Designing a minibinder against a GCN5-related N-acetyltransferase

The target was a GCN5-related N-acetyltransferase from Methanomicrobiales: MKDTNIEISIIKDWNIEEIIDLYREGGWWKEEWDPDEIKPLISGSFLFAVAINKKNRAVGMGRVISDGSSDGYVQDLVVRSDYRGTGLGRRILKTLVAESRKRGLSWIGLIAEPGTSKFYEKEGFSIMDDHIPMVLRFYDD

The starting design was a 70-residue minibinder: MSEERRRRIINHLLIIAIIILHRRGELRRSQLANLVRSAGVPEEDVEEVAREVEEILKNYPGVAIVLRER

Here is the predicted structure of the unmutated complex.
């Protein structure tokens, strides 16, 4: 099997269960959630990328959220565990960055998961030393 | 959509909106609506979620917020 024959594509539509499996891989899915909510997530994203193996299955993904002006935010970058260590995450990220710039975004940022900053630094991202991420505690409702 | 998923989306949008406000000094309502849609909120819910994010941002004195109609 030639696992190196992976194509990365920007999509507006994909098999929902494959995308949910990737969200499960990232620890970002709850089984009580409605699978049909993935449809607007895919189509509403500024960009949604999938890595497609030779069997036409999505084995990795990532997406960009945008303010519609000049900023993009990379999110939900994940590669199925049996495809890790092959540079696929970097390829997805490079595709998202390149397409974001082609579409006119001039600033691309993200909040890196713990322990992942070196991965992004190798791809040209820098820590925003003069910024302090802040989170509002939600009220119950 | 479930209330837990809605809360996670709103928390994520708050982080992004605060970064924009720090970098640009303002966030227009049209930009906020675009962020909400881009986060995966169905079109029929975009305005309600955007309004909720705006209200949360306005109520917290540690954040300098300038929201504009356009």
């Amino acid at each position: 099997m030639k696992d190196t024959n992976i194509e990365i594509s920007i999509i507006k539509d994909w098999n929902i269960e494959e995308i949910i499996d990737l969200y499960r891989e990232g620890g970002w899915w709850k089984e009580e959630w409605d699978p049909d909510e993935i449809k607007p997530l895919i189509s509403g994203s500024f960009l949604f990328a999938v890595a497609i193996n030779k069997k036409n299955r999505a084995v990795g993904m990532g997406r960009v959220i945008s303010d519609g002006s000049s900023d993009g935010y990379v999110q939900d970058l994940v590669v199925r565990s049996d495809y890790r260590g092959t540079g696929l995450g970097r390829r997805i990220l490079k595709t998202l960055v390149a397409e974001s710039r082609k579409r006119g975004l001039s600033w691309i940022g993200l909040i890196a998961e713990p322990g992942t900053s070196k991965f992004y630094e190798k791809e040209g991202f820098s820590i925003m030393d003069d910024h302090i991420p802040m989170v509002l505690r939600f009220y119950d409702d | 959509m479930s209330e837990e998923r809605r809360r996670r989306i709103i928390n994520h949008l708050l982080i992004i909106a605060i970064i924009i406000l720090h970098r640009r000094g303002e966030l227009r309502r049209s930009q906020l609506a675009n962020l909400v849609r881009s986060a995966g909120v169905p079109e029929e819910d975009v305005e309600e979620v955007a309004r909720e994010v705006e209200e949360i941002l306005k109520n917290y004195p540690g954040v300098a917020i300038v929201l504009r109609e356009r």

All structures and binding outcomes described here were computed, not measured.

The site combined exposed hydrophobic side chains with several charged patches. The binder's first helix ran from target Lys30, Trp33 and Glu37, past target Phe138, Leu136 and Tyr73, to target Asp71. Its second helix lay against target Arg63, Ile65, Ser66 and Asp67, and its third reached target Leu136.

The first variant was Arg5Ser+His12Arg+Gln31Ala+Ala39Arg. Binder Arg5 had rested on target Trp33 and formed a salt bridge with target Glu37, while His12 grazed target Gln75. Gln31 and the Ala39 backbone had hydrogen-bonded to target Asp67 and Arg63, respectively. With these changes, binding was predicted to weaken, and the starting design was retained. The variant could not be placed reliably, perhaps because it lost a salt bridge and brought positive charge near target Arg63.

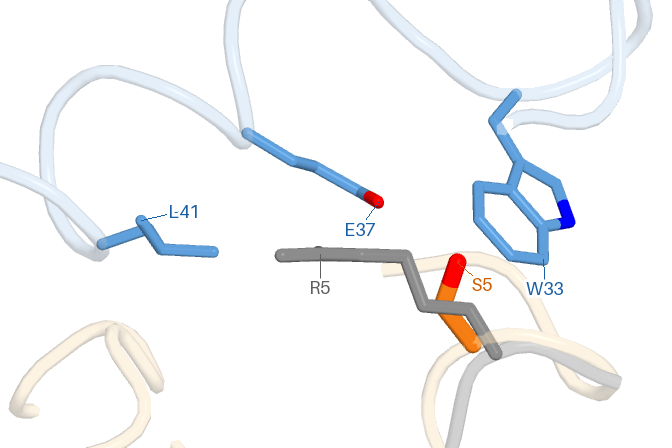
Arg5Ser is overlaid on the earlier design, with the old side chain gray, the new one orange, and target Trp33, Glu37 and Leu41 blue. These views use one predicted model apiece and draw its polar contacts as dashes; only those that persist from model to model count as bonds in the text.

Gln31Ser+Ile56Leu altered the hydrogen-bond partner of target Asp67 and a third-helix contact with target Leu136. The prediction classed the pair as roughly affinity-neutral, and it was not kept. Both new residues only brushed their partners, a loss possibly offset by binder Asn11 meeting target Val135.

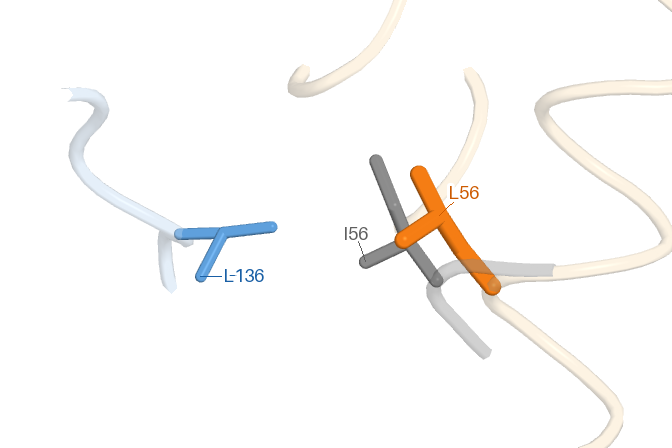
Ile56Leu is shown beside target Leu136.

His12Thr replaced the first-helix histidine that grazed target Gln75. It pushed predicted binding upward and was carried forward. Threonine lightly touched target Ile65 and Gln75, while binder Asn11 and Ile19 gained contacts with target Val135 and His131. The smaller side chain may have let the helix settle closer.

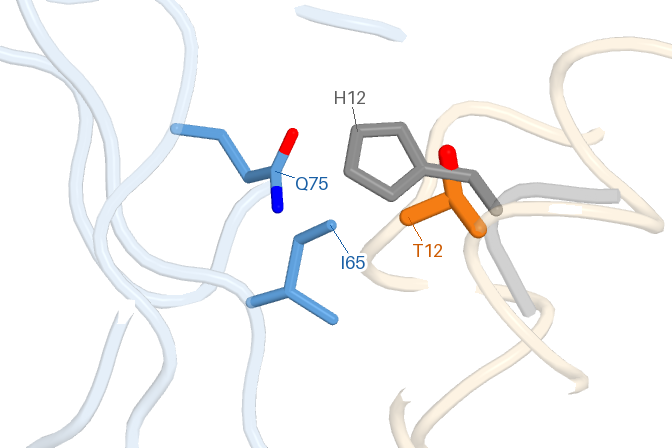
His12Thr is shown with target Ile65 and Gln75.

Leu35Val shortened a second-helix residue lying against target Ser66 and Asp67. Once it was applied, modelled binding weakened relative to the best design so far, so leucine stayed. Valine kept only the contact with target Asp67, apparently lacking the reach to cover both.

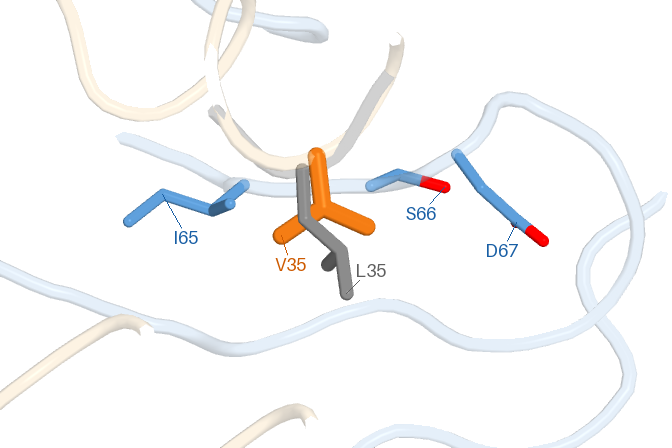
Leu35Val is shown with target Ile65, Ser66 and Asp67.

Ile56Leu, on its own, changed the third-helix residue touching target Leu136. It was rated about neutral for predicted affinity and set aside. Leucine also reached target Phe138, so an added contact need not bring a gain.

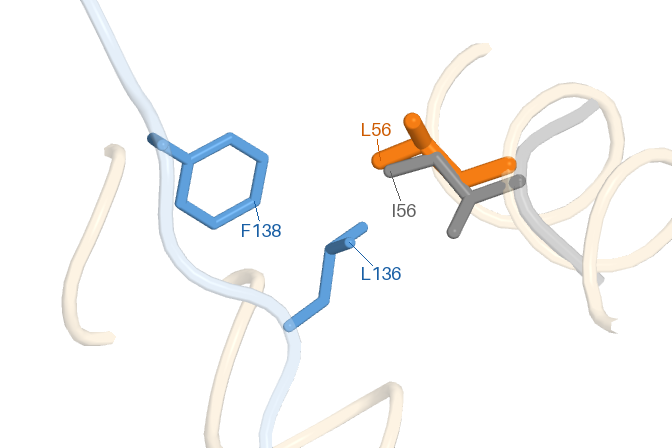
Ile56Leu appears with target Leu136 and Phe138.

In Ile16Thr+His22Phe, the isoleucine had sat against target Ile65 and Tyr73, and the histidine had hydrogen-bonded to target His131. The pair drove predicted binding sharply downward and was discarded. No dependable binding arrangement emerged. Threonine offers less hydrophobic surface and phenylalanine cannot make that hydrogen bond, so either could have been responsible.

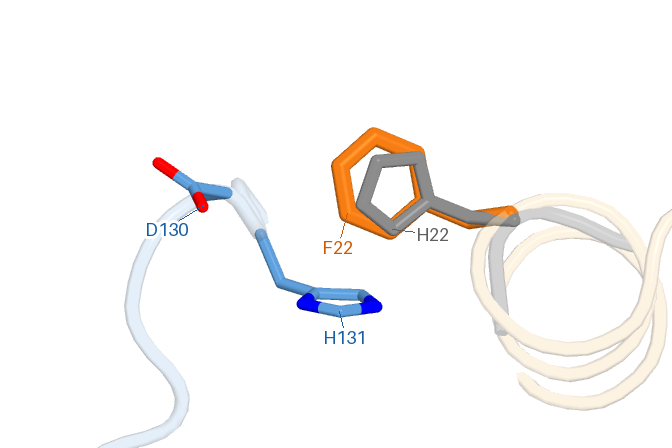
His22Phe is overlaid on the earlier design near target Asp130 and His131.

Glu52Val removed a third-helix charge that had no lasting contact with the target. With this change, binding was expected to remain much the same, and glutamate stayed. Valine made no lasting contact either, which probably explains the indifference.

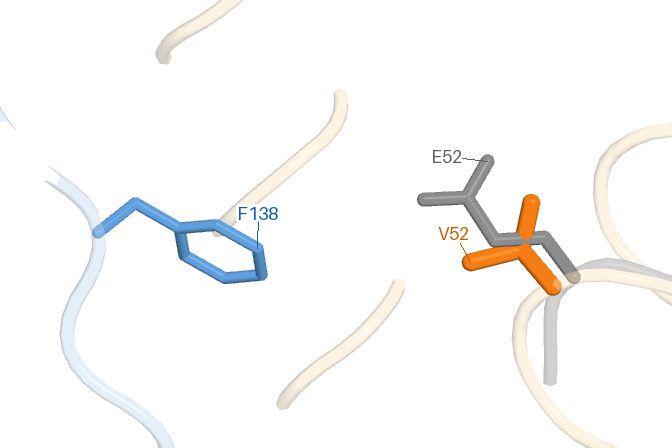
Glu52Val is shown with target Phe138.

Leu35Val+Arg70Gln changed the leucine on target Ser66 and Asp67 and a terminal residue outside the interface. The prediction marked it as affinity-reducing, and it was dropped. Valine again missed target Ser66, binder Ile20 left target Tyr73, and Gln70 stayed uninvolved. Given its earlier result alone, Leu35Val was the likely cause.

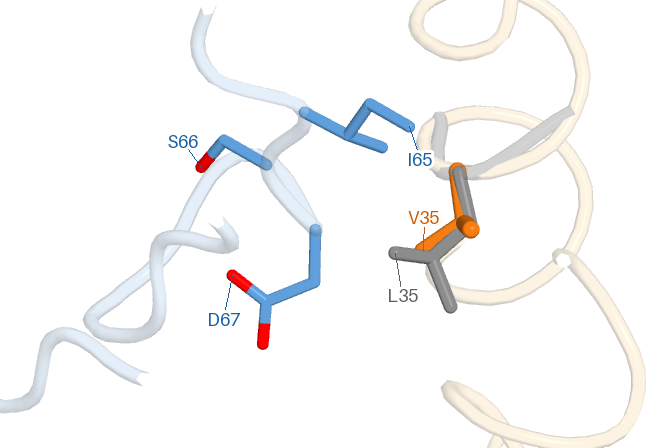
Leu35Val appears beside target Ile65, Ser66 and Asp67.

Next came Glu3Lys+Arg7Tyr+His22Ser+Ile56Leu. Glu3 had no regular partner, whereas Arg7, His22 and Ile56 had met target Phe138, His131 and Leu136, respectively. Together the changes moved predicted binding upward, and all four were adopted. Lys3 remained unpaired, Tyr7 lay on target Phe138, Ser22 preserved the hydrogen bond, and Leu56 touched target Leu136 and Phe138. Binder Arg24 gained a salt bridge to target Asp67, while Arg5 lost its packing against target Glu37. No single change could be credited, although Ile56Leu alone had been neutral.

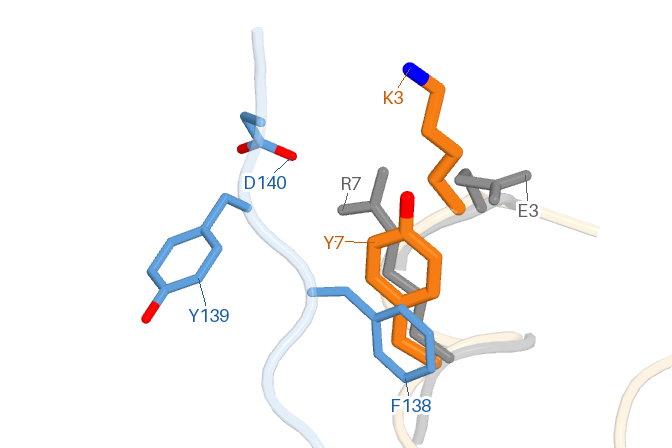
Arg7Tyr and Glu3Lys are shown with target Phe138, Tyr139 and Asp140.

Tyr7Arg+Tyr60Phe replaced two tyrosines, the first on target Phe138 and the second in a binder loop touching target Leu136. The pair was predicted to enhance affinity and became the best design so far. The restored arginine kept its packing and formed a salt bridge with target Asp140. Phe60 had no persistent contact, but binder Asn11 now lay against target Leu136. The charge pair plausibly helped, though its effect was not isolated.

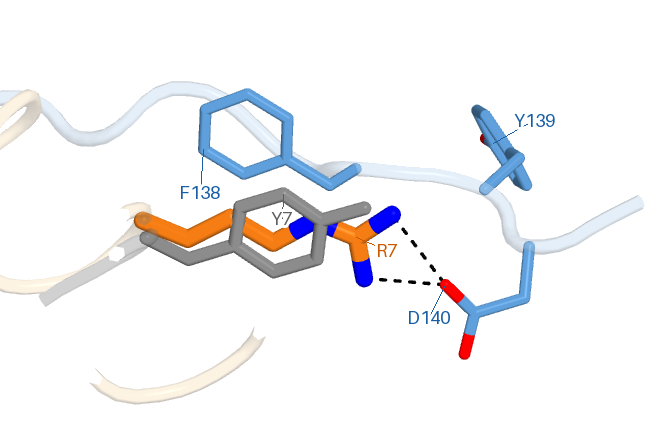
Tyr7Arg is shown with target Phe138, Tyr139 and Asp140.

Arg7Tyr+Asn11Val+Ile15Gly+Val53Leu changed that arginine again. Asn11 had touched target Val135 and hydrogen-bonded to the backbone of target Leu136, Ile15 had met target Ile111, and Val53 lay outside the interface. The set sent predicted binding steeply downward and was rejected. Of the new residues only Tyr7 held a contact, with target Phe138, and binder Ser2, Glu4 and Leu14 also lost contacts. Missing polar bonds and a helix-destabilizing glycine could each have contributed.

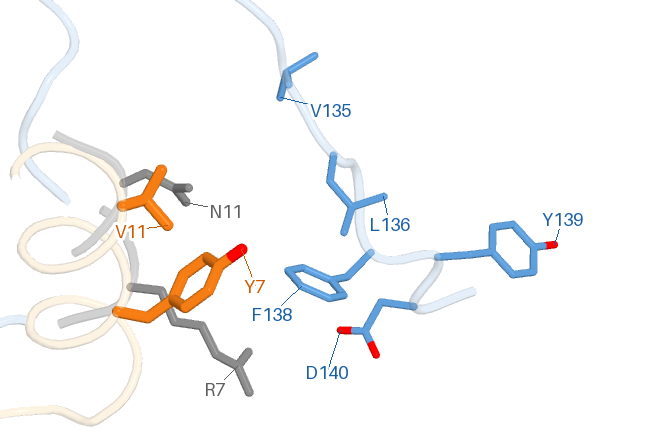
Arg7Tyr and Asn11Val appear with target Val135, Leu136, Phe138 and Asp140.

Arg5Asn+Leu35Thr+Gly40Ile+Leu56Ile involved all three helices and a loop. Arg5 had engaged target Trp33 and Glu37, Leu35 target Ser66 and Asp67, and Leu56 target Leu136, while Gly40 skimmed target Pro40, Leu41 and Arg63. When these changes were applied, computed binding weakened greatly, and none was kept. The binder's position became uncertain, so a lost salt bridge or crowding at the former glycine could only be suspected.

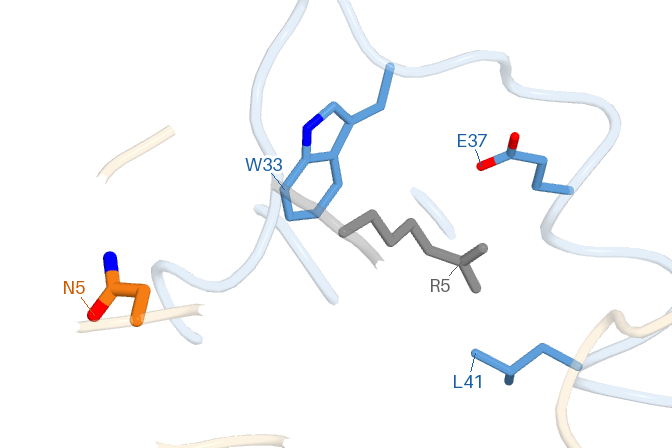
Arg5Asn is overlaid on the earlier design near target Trp33, Glu37 and Leu41.

Met1Tyr+Arg7Leu replaced a methionine whose backbone hydrogen-bonded to target Glu37, and the arginine on target Phe138 and Asp140. It was classed as strongly affinity-reducing in the prediction and discarded. Both new residues retained their packing, but the hydrogen bond and salt bridge disappeared, suggesting that hydrophobic contact did not make up for them.

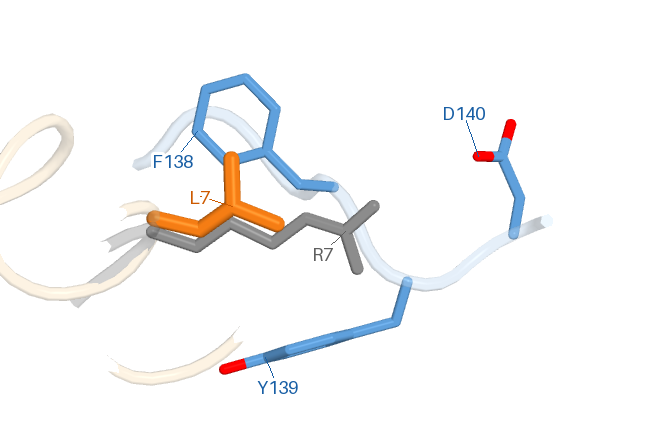
Arg7Leu is shown with target Phe138, Tyr139 and Asp140.

In Glu4Lys+Leu14Ile, the glutamate had paired with target Lys30 and touched target Trp33, though it lay near the like-charged target Glu32. The leucine had rested on target Leu136. The pair pushed predicted binding far downward and was dropped. Lys4 merely brushed target Glu32, Trp33 and Asp141, and Ile14 lost its partner. Charge reversal and altered branching may both have been costly.

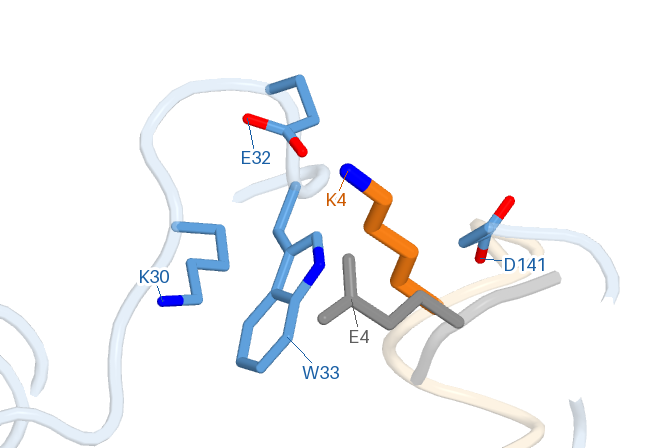
Glu4Lys is shown with target Lys30, Glu32, Trp33 and Asp141.

Leu27Ile altered a binder loop residue with no sustained target contact. With it in place, binding was expected to persist essentially unchanged, and it was not adopted. Isoleucine likewise stayed clear of the target, presumably leaving the interface undisturbed.

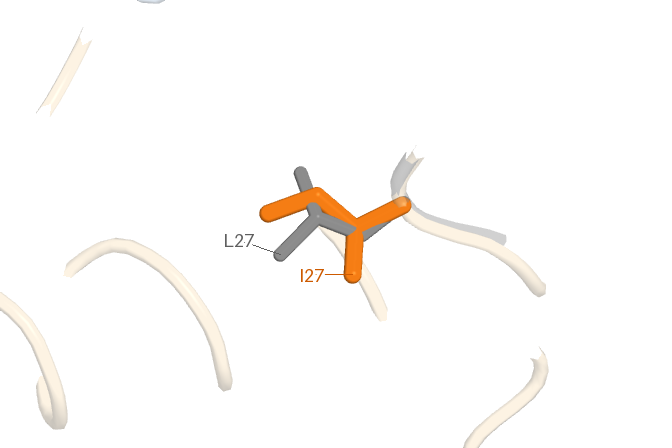
Leu27Ile is shown with no target residue near enough to draw.

Leu14Tyr enlarged the first-helix residue resting on target Leu136. The prediction was a large reduction in affinity, so leucine stayed. Tyrosine found no stable contact, and binder Asn11 also lost its packing on target Leu136, although Ile15 gained target Met134. As isoleucine had also lost contact here, the position probably depended on leucine's particular shape.

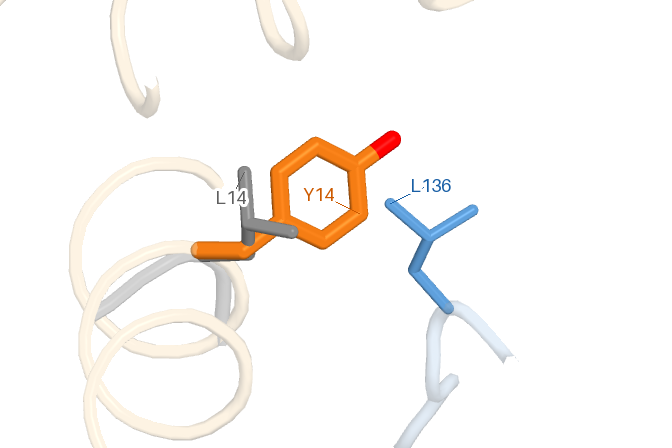
Leu14Tyr is shown beside target Leu136.

Ala39Val enlarged a second-helix residue whose backbone hydrogen-bonded to target Arg63. It moved predicted binding upward and was carried forward. Valine kept that bond and reached target Ile65, although binder Arg24 lost a hydrogen bond to target Ser70. The added methyl groups probably covered exposed hydrophobic surface.

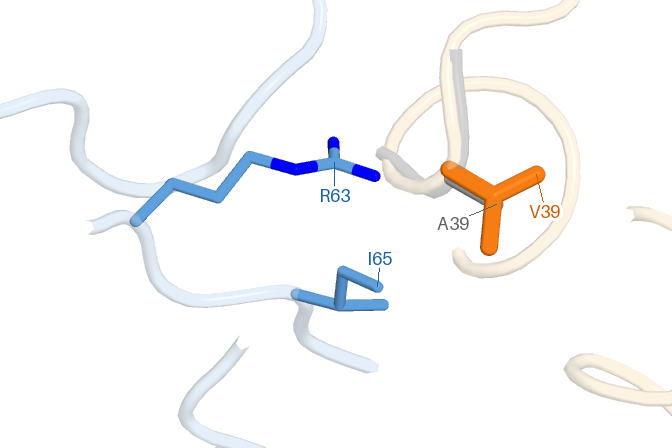
Ala39Val is shown with target Arg63 and Ile65.

Leu35Val was then made in this new background, where leucine still lay on target Ser66 and Asp67. With the change applied, binding was again predicted to weaken, and leucine was retained. Valine missed target Ser66, and binder Arg24 lost its salt bridge to target Asp67. Hydrogen bonds gained by binder Arg24 and Gln31 apparently did not compensate.

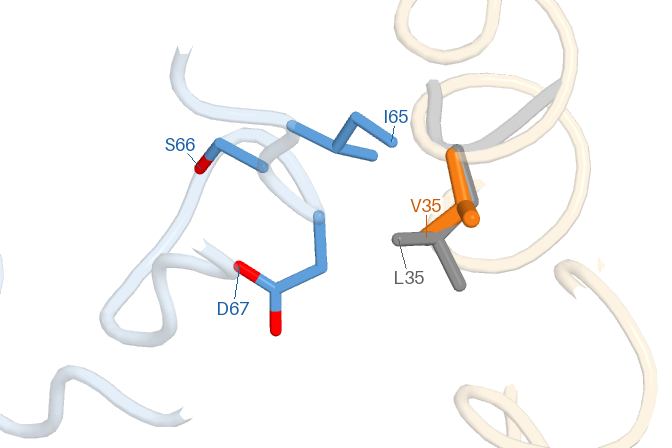
Leu35Val is drawn with target Ile65, Ser66 and Asp67.

The best design overall was the one produced by Ala39Val: MSKERRRRIINTLLIIAIIILSRRGELRRSQLANLVRSVGVPEEDVEEVAREVEELLKNFPGVAIVLRER

It differed from the start by Glu3Lys+His12Thr+His22Ser+Ala39Val+Ile56Leu+Tyr60Phe. Its interface was modelled with confidence, and its predicted binding was far better than that of the starting design.

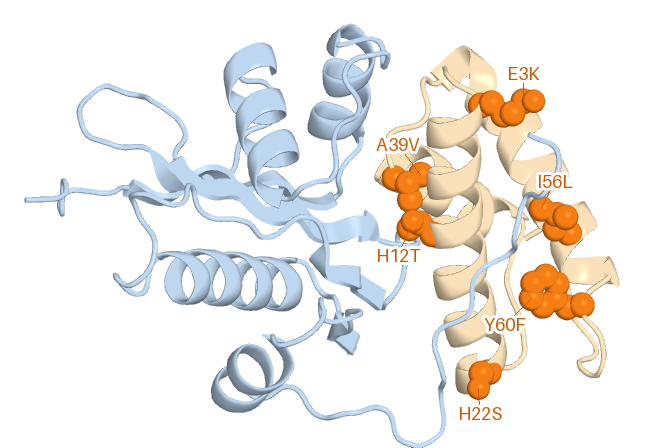
The final complex is shown with the target pale blue, the binder pale orange, and side chains differing from the start as orange spheres.

Against this target, the predictions favored a first helix with a closely fitted hydrophobic face: Leu14 on target Leu136, Ile15 on target Ile111, and Ile16 and Ile19 on target Tyr73. Among these sat a small threonine at position 12 and the hydrogen-bonding Asn11 and Ser22. Complementary charges flanked this face, with Glu4 on target Lys30, Arg5 on target Glu37, Lys3 and Arg7 at the acidic target Asp140 and Asp141 patch, and Arg23 and Arg24 on target Asp71. On the second helix, the predictions favored leucine's reach at position 35 and valine at 39.

The changes most clearly disfavored were tyrosine at binder position 14 and valine at 35, each tested alone. Combinations that stripped several hydrogen bonds, salt bridges or hydrophobic contacts from the first helix also fared poorly, while single changes away from the interface, at positions 27 and 52, made little predicted difference.